The target is a barstar (barnase inhibitor) domain-containing protein from Streptomyces, possibly a single domain of it. The starting design is an 88-residue minibinder. Every structure and binding effect described here comes from computation, not measurement.

Target sequence: MQTSTHSIRPLSASETVPASAKEILGTRCRTNIDLYAEWASVLGFPAWFGHNWTAFEDCLRTLADGSGPVTIVLRNAALLLEDEGPRELGVFLDILESNAFGLLLLDDSACDLGRLARRVTAAGFSLSALAEG

Starting design: SVKVLTLEEARNSSAEEVGLTEEDFEELLSFADDFESLTREDADETPDGRYIVDALVFETNGEWIVVDLVLDEDLEIVLEFEPWGSAN

In silico complex, binder last:
């Protein structure tokens, strides 16, 4: 039986979101700066958190080391870094993938999720590989 | 493993062959038929040199299929079906 806690994939209509899951709003993650603030607020990054990708990765790694895995659900997922280019999206995905973080993606329609999938592929990532973790 | 079909090949296929419900397959073909007069400027270029105009994601039986609408060298749409994963 194959399962993965590190997948980056859509959340199925049949799946129940755990009560302990952290919800992150894509509407607040359109730029890298907004993303840093939203994630820091939701996940409780320390006050000294520098708003840059290196510090972001360090905070995520520290969180996982201290608390264990956190289930993250991204709502309005198509808006993730939508105001940034594919390079920024790629850095974000690389950080999650390299540190075995999973992300469950929610959006309203096939087309909205398709738009995100298109951007992920343009950033150089394999959708199936991300889902496998 | 990506399944690749021209629009003509897709119209002659079945939803089952591509892992979709009949309703979703009809939605896909209707969506793809709406594009006209495309150029590469209408698409996003991937690092491996494909030009993606748009995409749809469908869920069937706990599995997600991404369908990319990709321009071929004649600027015609080709459908690429790629799994994105499955629920536990």
């Amino acid at each position: 039986m194959q399962t993965s806690t590190h997948s980056i994939r859509p959340l199925s209509a049949s799946e129940t979101v755990p009560a302990s899951a952290k919800e992150i709003l894509g509407t607040r993650c359109r730029t890298n700066i907004d993303l840093y603030a939203e994630w820091a607020s939701v996940l409780g990054f320390p006050a000294w958190f520098g708003h840059n990708w290196t510090a972001f990765e360090d905070c995520l790694r520290t969180l996982a080391d201290g608390s264990g895995p956190v289930t993250i659900v991204l709502r309005n997922a198509a808006l993730l870094l939508e105001d940034e280019g594919p390079r920024e999206l790629g850095v974000f995905l690389d950080i999650l993938e390299s540190n075995a973080f999973g992300l469950l993606l929610l959006d309203d329609s096939a087309c909205d999720l398709g738009r995100l999938a298109r951007r992920v592929t343009a950033a150089g990532f394999s959708l199936s590989a991300l889902a496998e973790g | 493993s990506v399944k690749v079909l021209t629009l003509e090949e897709a119209r002659n296929s079945s939803a089952e062959e591509v892992g979709l419900t009949e309703e979703d397959f009809e939605e896909l073909l209707s969506f793809a038929d709406d594009f006209e007069s495309l150029t590469r400027e209408d698409a996003d270029e991937t690092p491996d040199g494909r030009y993606i105009v748009d995409a749809l994601v469908f869920e069937t039986n706990g599995e997600w299929i991404v369908v990319d609408l990709v321009l071929d060298e004649d600027l015609e749409i080709v459908l690429e079906f790629e799994p994105w994963g499955s629920a536990n």

The binder lays its strands against the target's helical stretch around A110 to A122. Binder D44 and D54 form salt bridges with target R118, while binder W64 and W84 reach the target segment around P10. Each step makes replacements in the working design, the best so far, and is compared with it.

## Step 1: Strands 3 and 4

What follows from L to G at position 56 with V to I at position 66? The predicted effect is strongly negative. Binder L56 rests on target A110 and C111, and V66 on target A117 and L127, but the variant has no reliable placement. Glycine may loosen the strand, or isoleucine may crowd the interface.

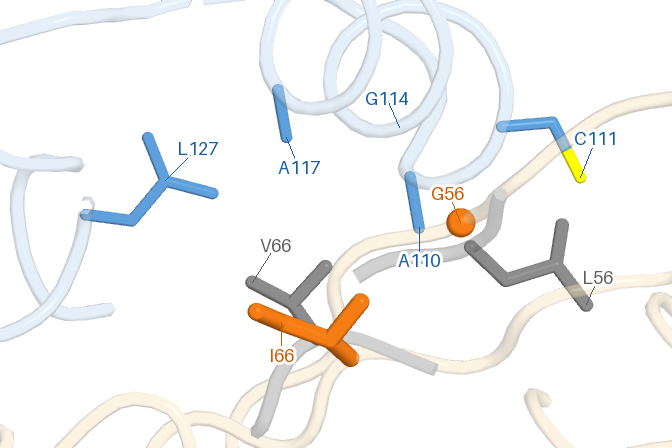
L to G at position 56 and V to I at position 66 near target A110, C111, A117 and L127, with old side chains gray, new ones orange and target residues blue. Dashes in these pictures mark polar contacts in a single prediction; the discussion ignores those that don't recur across predictions.

## Step 2: Loops

How do S to T at position 14 and N to D at position 61 fare? Predicted binding is about the same. Neither binder position holds a steady contact with the target before or after, and the pair is not kept.

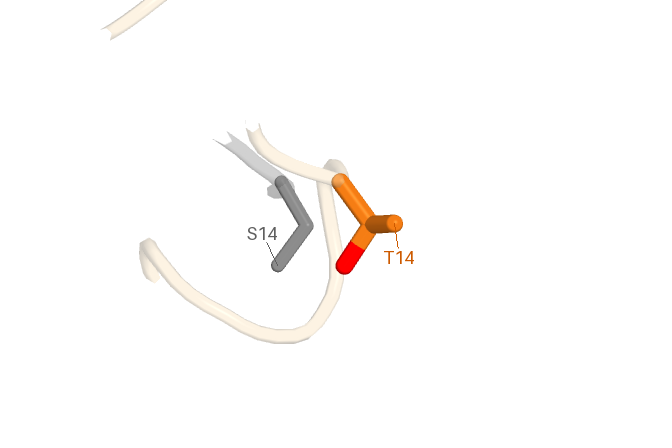
S to T at position 14, with no target residue close enough to show.

## Step 3: Strand 3

What does A to Y at position 55 do? The variant is predicted to bind far more weakly. Binder A55 lies against target G114 and R118, and with tyrosine no dependable pose emerges. So close to the target's helix, there is probably no room for a ring.

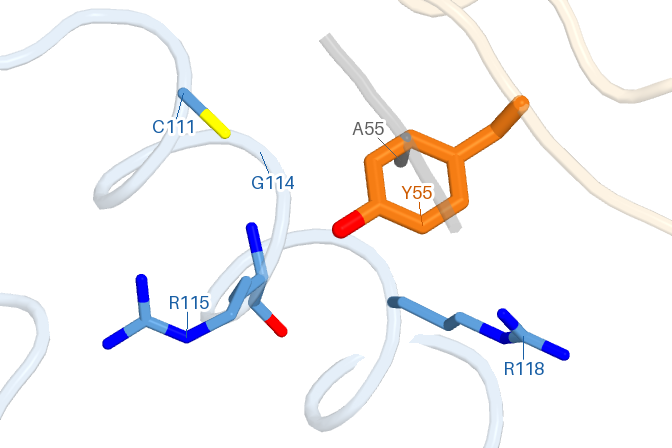
A to Y at position 55, near target C111, G114, R115 and R118.

## Step 4: A loop and strand 5

What about D to Y at position 42 with G to I at position 85? The pair underperforms badly in silico. Binder D42 only grazes target R118, and G85 target A131, yet the variant's placement becomes uncertain. Lost charge or added bulk could be responsible.

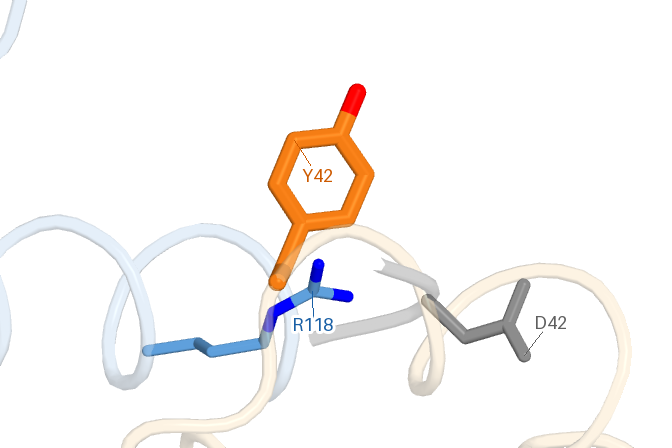
D to Y at position 42, overlaid on the earlier pose beside target R118.

## Step 5: Strand 4

How does V to A at position 66 turn out? It is computed to be highly favorable and enters the working design. Valine sits against target A117 and L127, whereas alanine just brushes L127. Binder D44 and I52 now reach target A122, and binder A55 shifts from target G114 to A117. The smaller side chain may let the sheet settle more snugly, which would also fit the result with isoleucine in step 1.

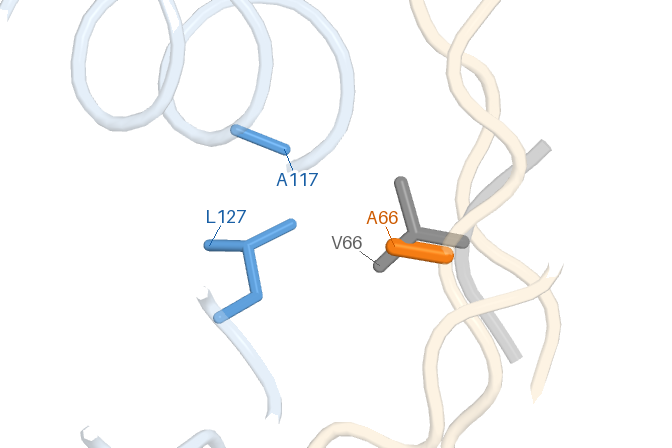
V to A at position 66, near target A117 and L127.

## Step 6: Strand 5

What comes of W to F at position 84? Predicted binding is much weaker. Tryptophan hydrogen-bonds to the backbone of target I8 and lies against target R9, P10, L105, A117 and L127. Phenylalanine meets only P10, L127 and S128. It lacks the ring NH and covers less surface, and both losses probably matter.

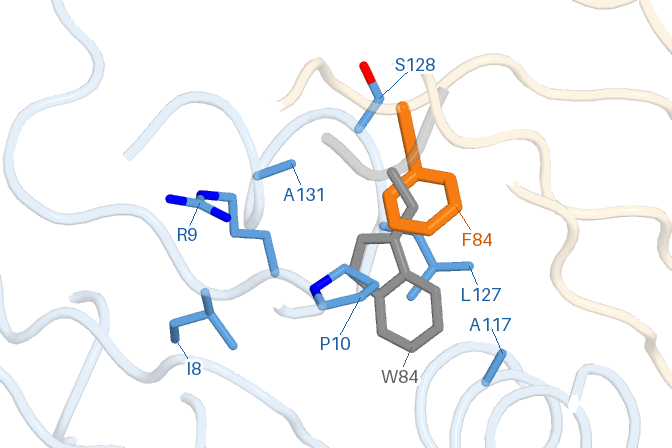
W to F at position 84, near target I8, R9, P10 and L127.

## Step 7: A loop and strand 4

Where do E to S at position 59 and D to E at position 68 lead? The pair outperforms in silico, and both are carried forward. Serine gives up the hydrogen bonds of binder E59 to target S12 and the A13 backbone. Binder D68 only skims target T121 and L127, but the longer glutamate rests on T121 and hydrogen-bonds to it. Binder E82 also gains hydrogen bonds to target S126 and S128. Neither replacement can be credited alone.

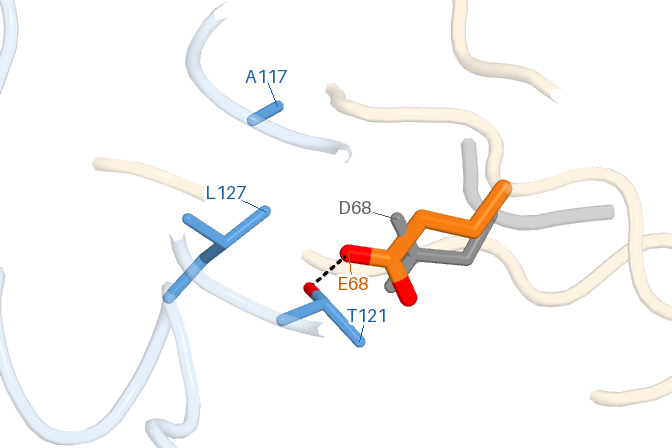
D to E at position 68, near target A117, T121 and L127.

## Step 8: Strand 2 and the tail

What results from E to Y at position 45 with N to Y at position 88? The predicted effect is strongly negative. Binder position 45 loses its faint contact with target A122, and position 88, formerly near target S12 and S14, brushes only S12. The binder appears to shift: its V57 gains a backbone hydrogen bond with target A110, while its V53 loses one to target R118. Either tyrosine could be the cause.

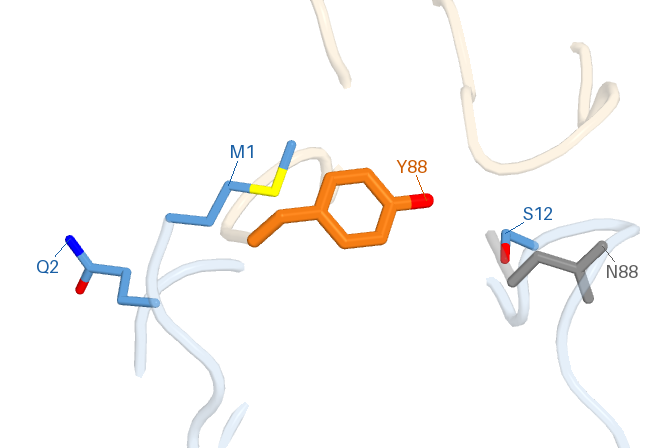
N to Y at position 88 near target M1, Q2 and S12, with the old binder overlaid on the new pose.

## Step 9: Strand 2 and the tail

How do T to V at position 46 and N to D at position 88 compare? Together they are computed to be unfavorable. Valine rests on target T121 as threonine does, and binder D88 makes backbone hydrogen bonds to target S12 and S14, while binder D44 loses target A122. These contacts do not clearly explain the decline.

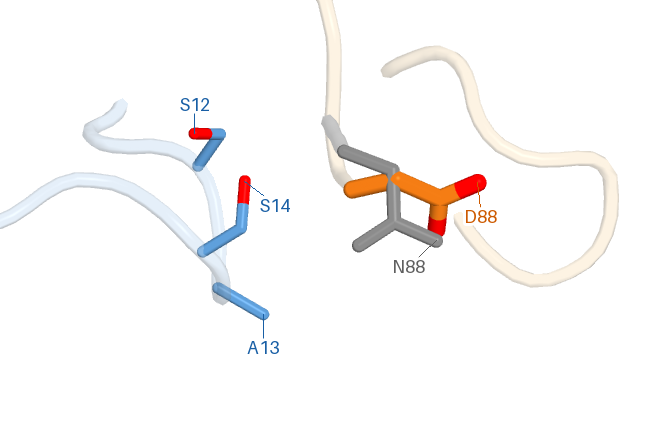
N to D at position 88, near target S12, A13 and S14.

## Step 10: Strand 2

What is the effect of E to R at position 45? It is about neutral in silico and is not kept. Both side chains merely graze target A122, so charge seems to matter little here.

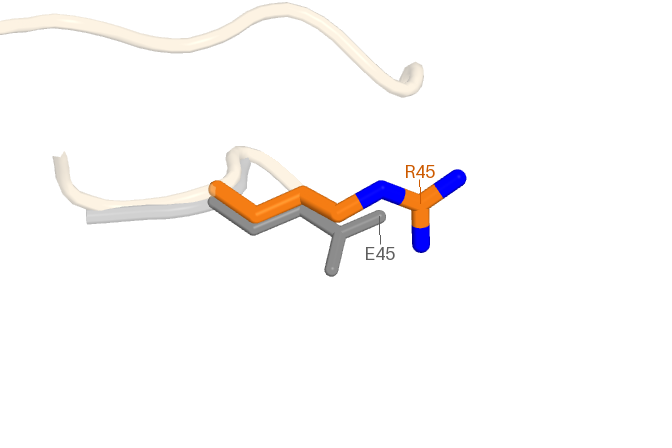
E to R at position 45, with no target residue in range.

## Step 11: Strand 4

What happens with E to V at position 68? The variant is predicted to bind more tightly and becomes the working design. Valine keeps the contact with target T121 but drops the hydrogen bond. Binder D54 forms a salt bridge with target R118, binder T46 moves from target T121 to A122, and binder A55 meets target A117. Valine suits a strand, and it may avoid the cost of partly burying a charge, which the hydrogen bond need not repay.

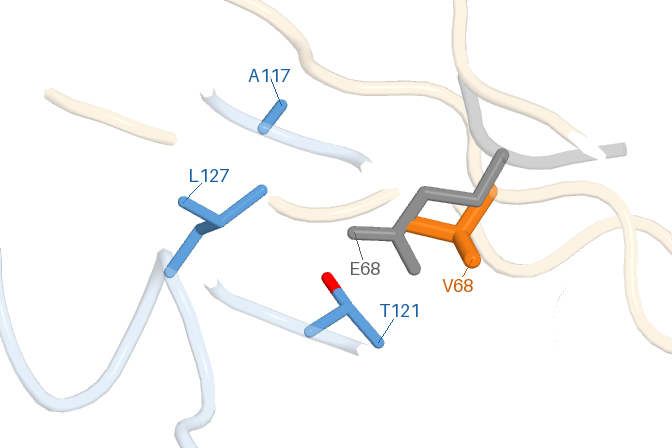
E to V at position 68, near target A117, T121 and L127.

## Step 12: The tail

And N to S at position 88? Predicted binding hardly changes, so asparagine stays. By now binder N88 makes backbone hydrogen bonds to target S12 and S14. These disappear with serine, as does the bond between binder A87 and target A13, suggesting that the tail contributes little.

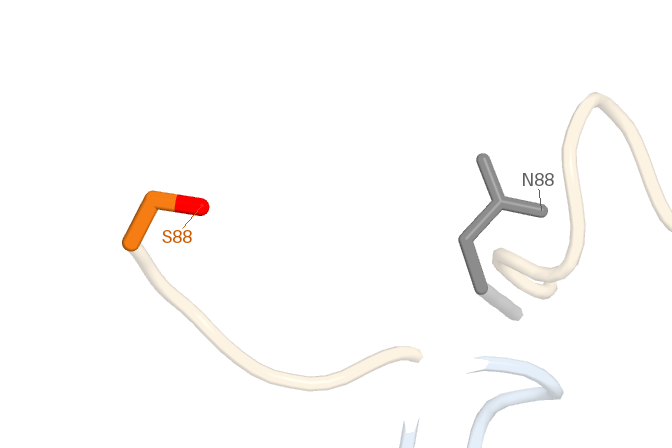
N to S at position 88, with the old binder overlaid on the new pose and no target residue nearby.

## Step 13: A loop

What does T to S at position 39 bring? The computed effect is negligible, and the working design stands. Neither side chain steadily touches the target.

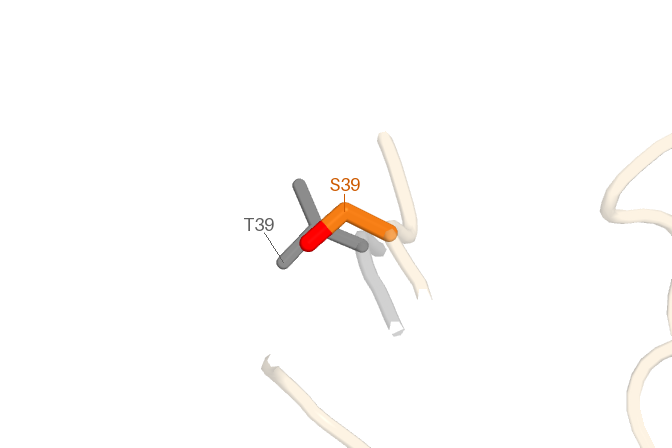
T to S at position 39, with no target residue near enough to draw.

## Step 14: A loop

How does D to L at position 42 perform? It is computed to be highly unfavorable. Aspartate has only a glancing contact with target R118, yet leucine leaves the binder without a convincing pose. The negative charge may complement that arginine, or aspartate may shape the binder's loop. Either would fit step 4.

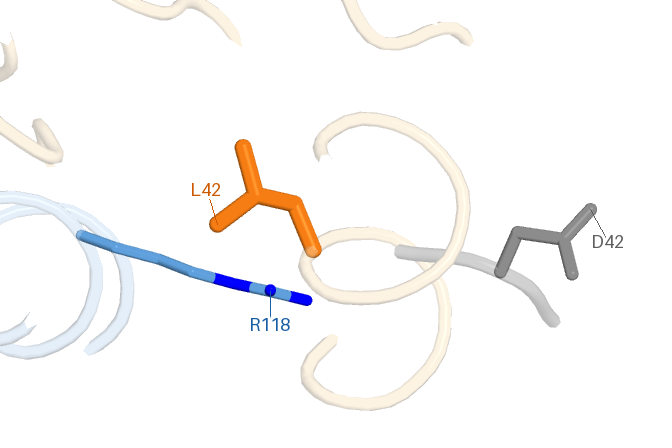
D to L at position 42, overlaid on the earlier pose beside target R118.

## Step 15: A loop and strand 3

What follows from D to N at position 42 with V to W at position 57? The variant underperforms by a wide margin in silico. Asparagine still brushes target R118 but is uncharged. Binder V57 fits against target L113 and G114, whereas tryptophan spreads over P10, A110 and L113, and binder W64 loses L113. Crowding between the tryptophans is plausible, as is the missing charge.

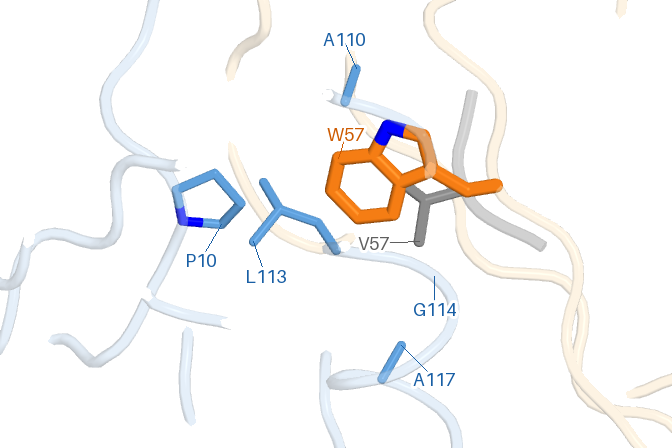
V to W at position 57, near target P10, A110, L113 and G114.

## Step 16: Strands 3 and 5

What about V to I at position 57 with P to F at position 83? The predicted effect is sharply negative. Binder V57 sits on target L113 and G114, and P83 skims target L127, S128 and A131, but the variant cannot be placed reliably. Isoleucine may be too large, or losing proline may reshape the strand.

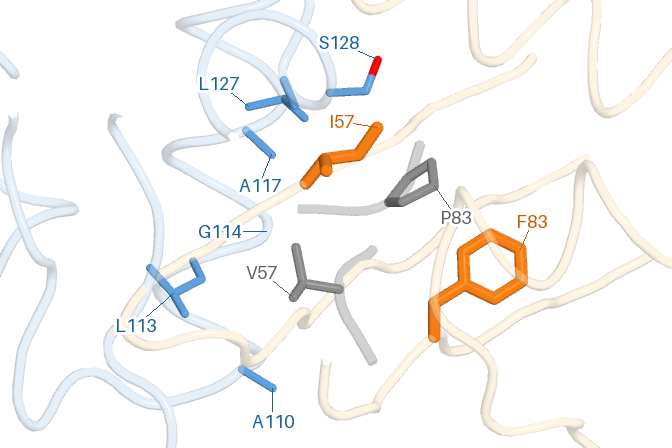
V to I at position 57 and P to F at position 83, overlaid on the earlier pose near target L113, G114, L127 and S128.

## Step 17: Strand 3

How do I to W at position 52 and A to R at position 55 turn out? Predicted binding is far weaker. Binder I52 rests on target T121, and A55 on target A117 and R118, while the variant finds no trustworthy pose. Both replacements add bulk, and arginine would bring a like charge beside R118. Crowding at position 55 fits step 3, though tryptophan may contribute.

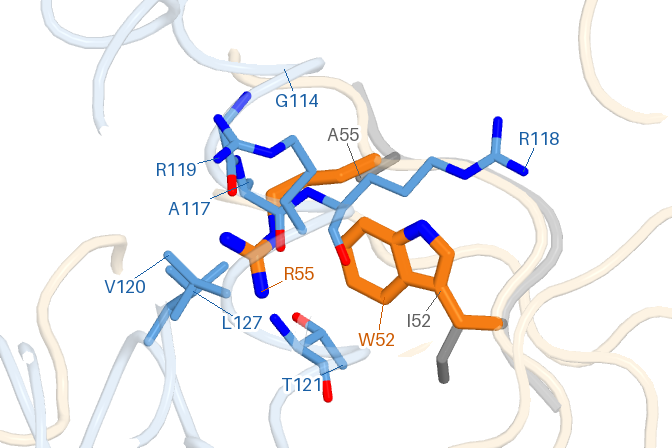
I to W at position 52 and A to R at position 55, overlaid on the earlier pose near target G114, A117, R118 and T121.

## What the target wants

The best design comes from step 11. It differs from the start by E to S at position 59, V to A at position 66 and D to V at position 68, and is predicted to bind far more tightly, with a confidently modelled interface.

Final design: SVKVLTLEEARNSSAEEVGLTEEDFEELLSFADDFESLTREDADETPDGRYIVDALVFSTNGEWIAVVLVLDEDLEIVLEFEPWGSAN

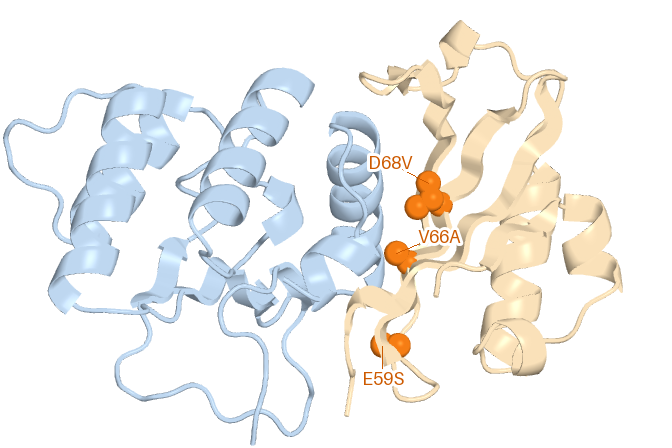
The final complex, with the target pale blue, the binder pale orange and side chains that differ from the start as orange spheres.

The predictions favor compact nonpolar side chains facing the target's helix: alanine at binder positions 55 and 66, and valine at 68, against target T121. They also favor binder W84, whose broad ring bridges target P10, L105, L113 and L127 and hydrogen-bonds to the I8 backbone. Around target R118 they favor acidic residues, with binder D44 and D54 forming salt bridges and D42 nearby.

Binder I52, V57 and W64 add nonpolar contact, and E82 hydrogen-bonds to target S126 and S128, though none is tested alone. Binder positions 39, 45 and 88 tolerate the single replacements tried. The predictions argue against bulk at 55, a smaller ring at 84 and loss of the aspartate at 42. Less certainly, since these come in pairs, they disfavor larger side chains at 52 and 57.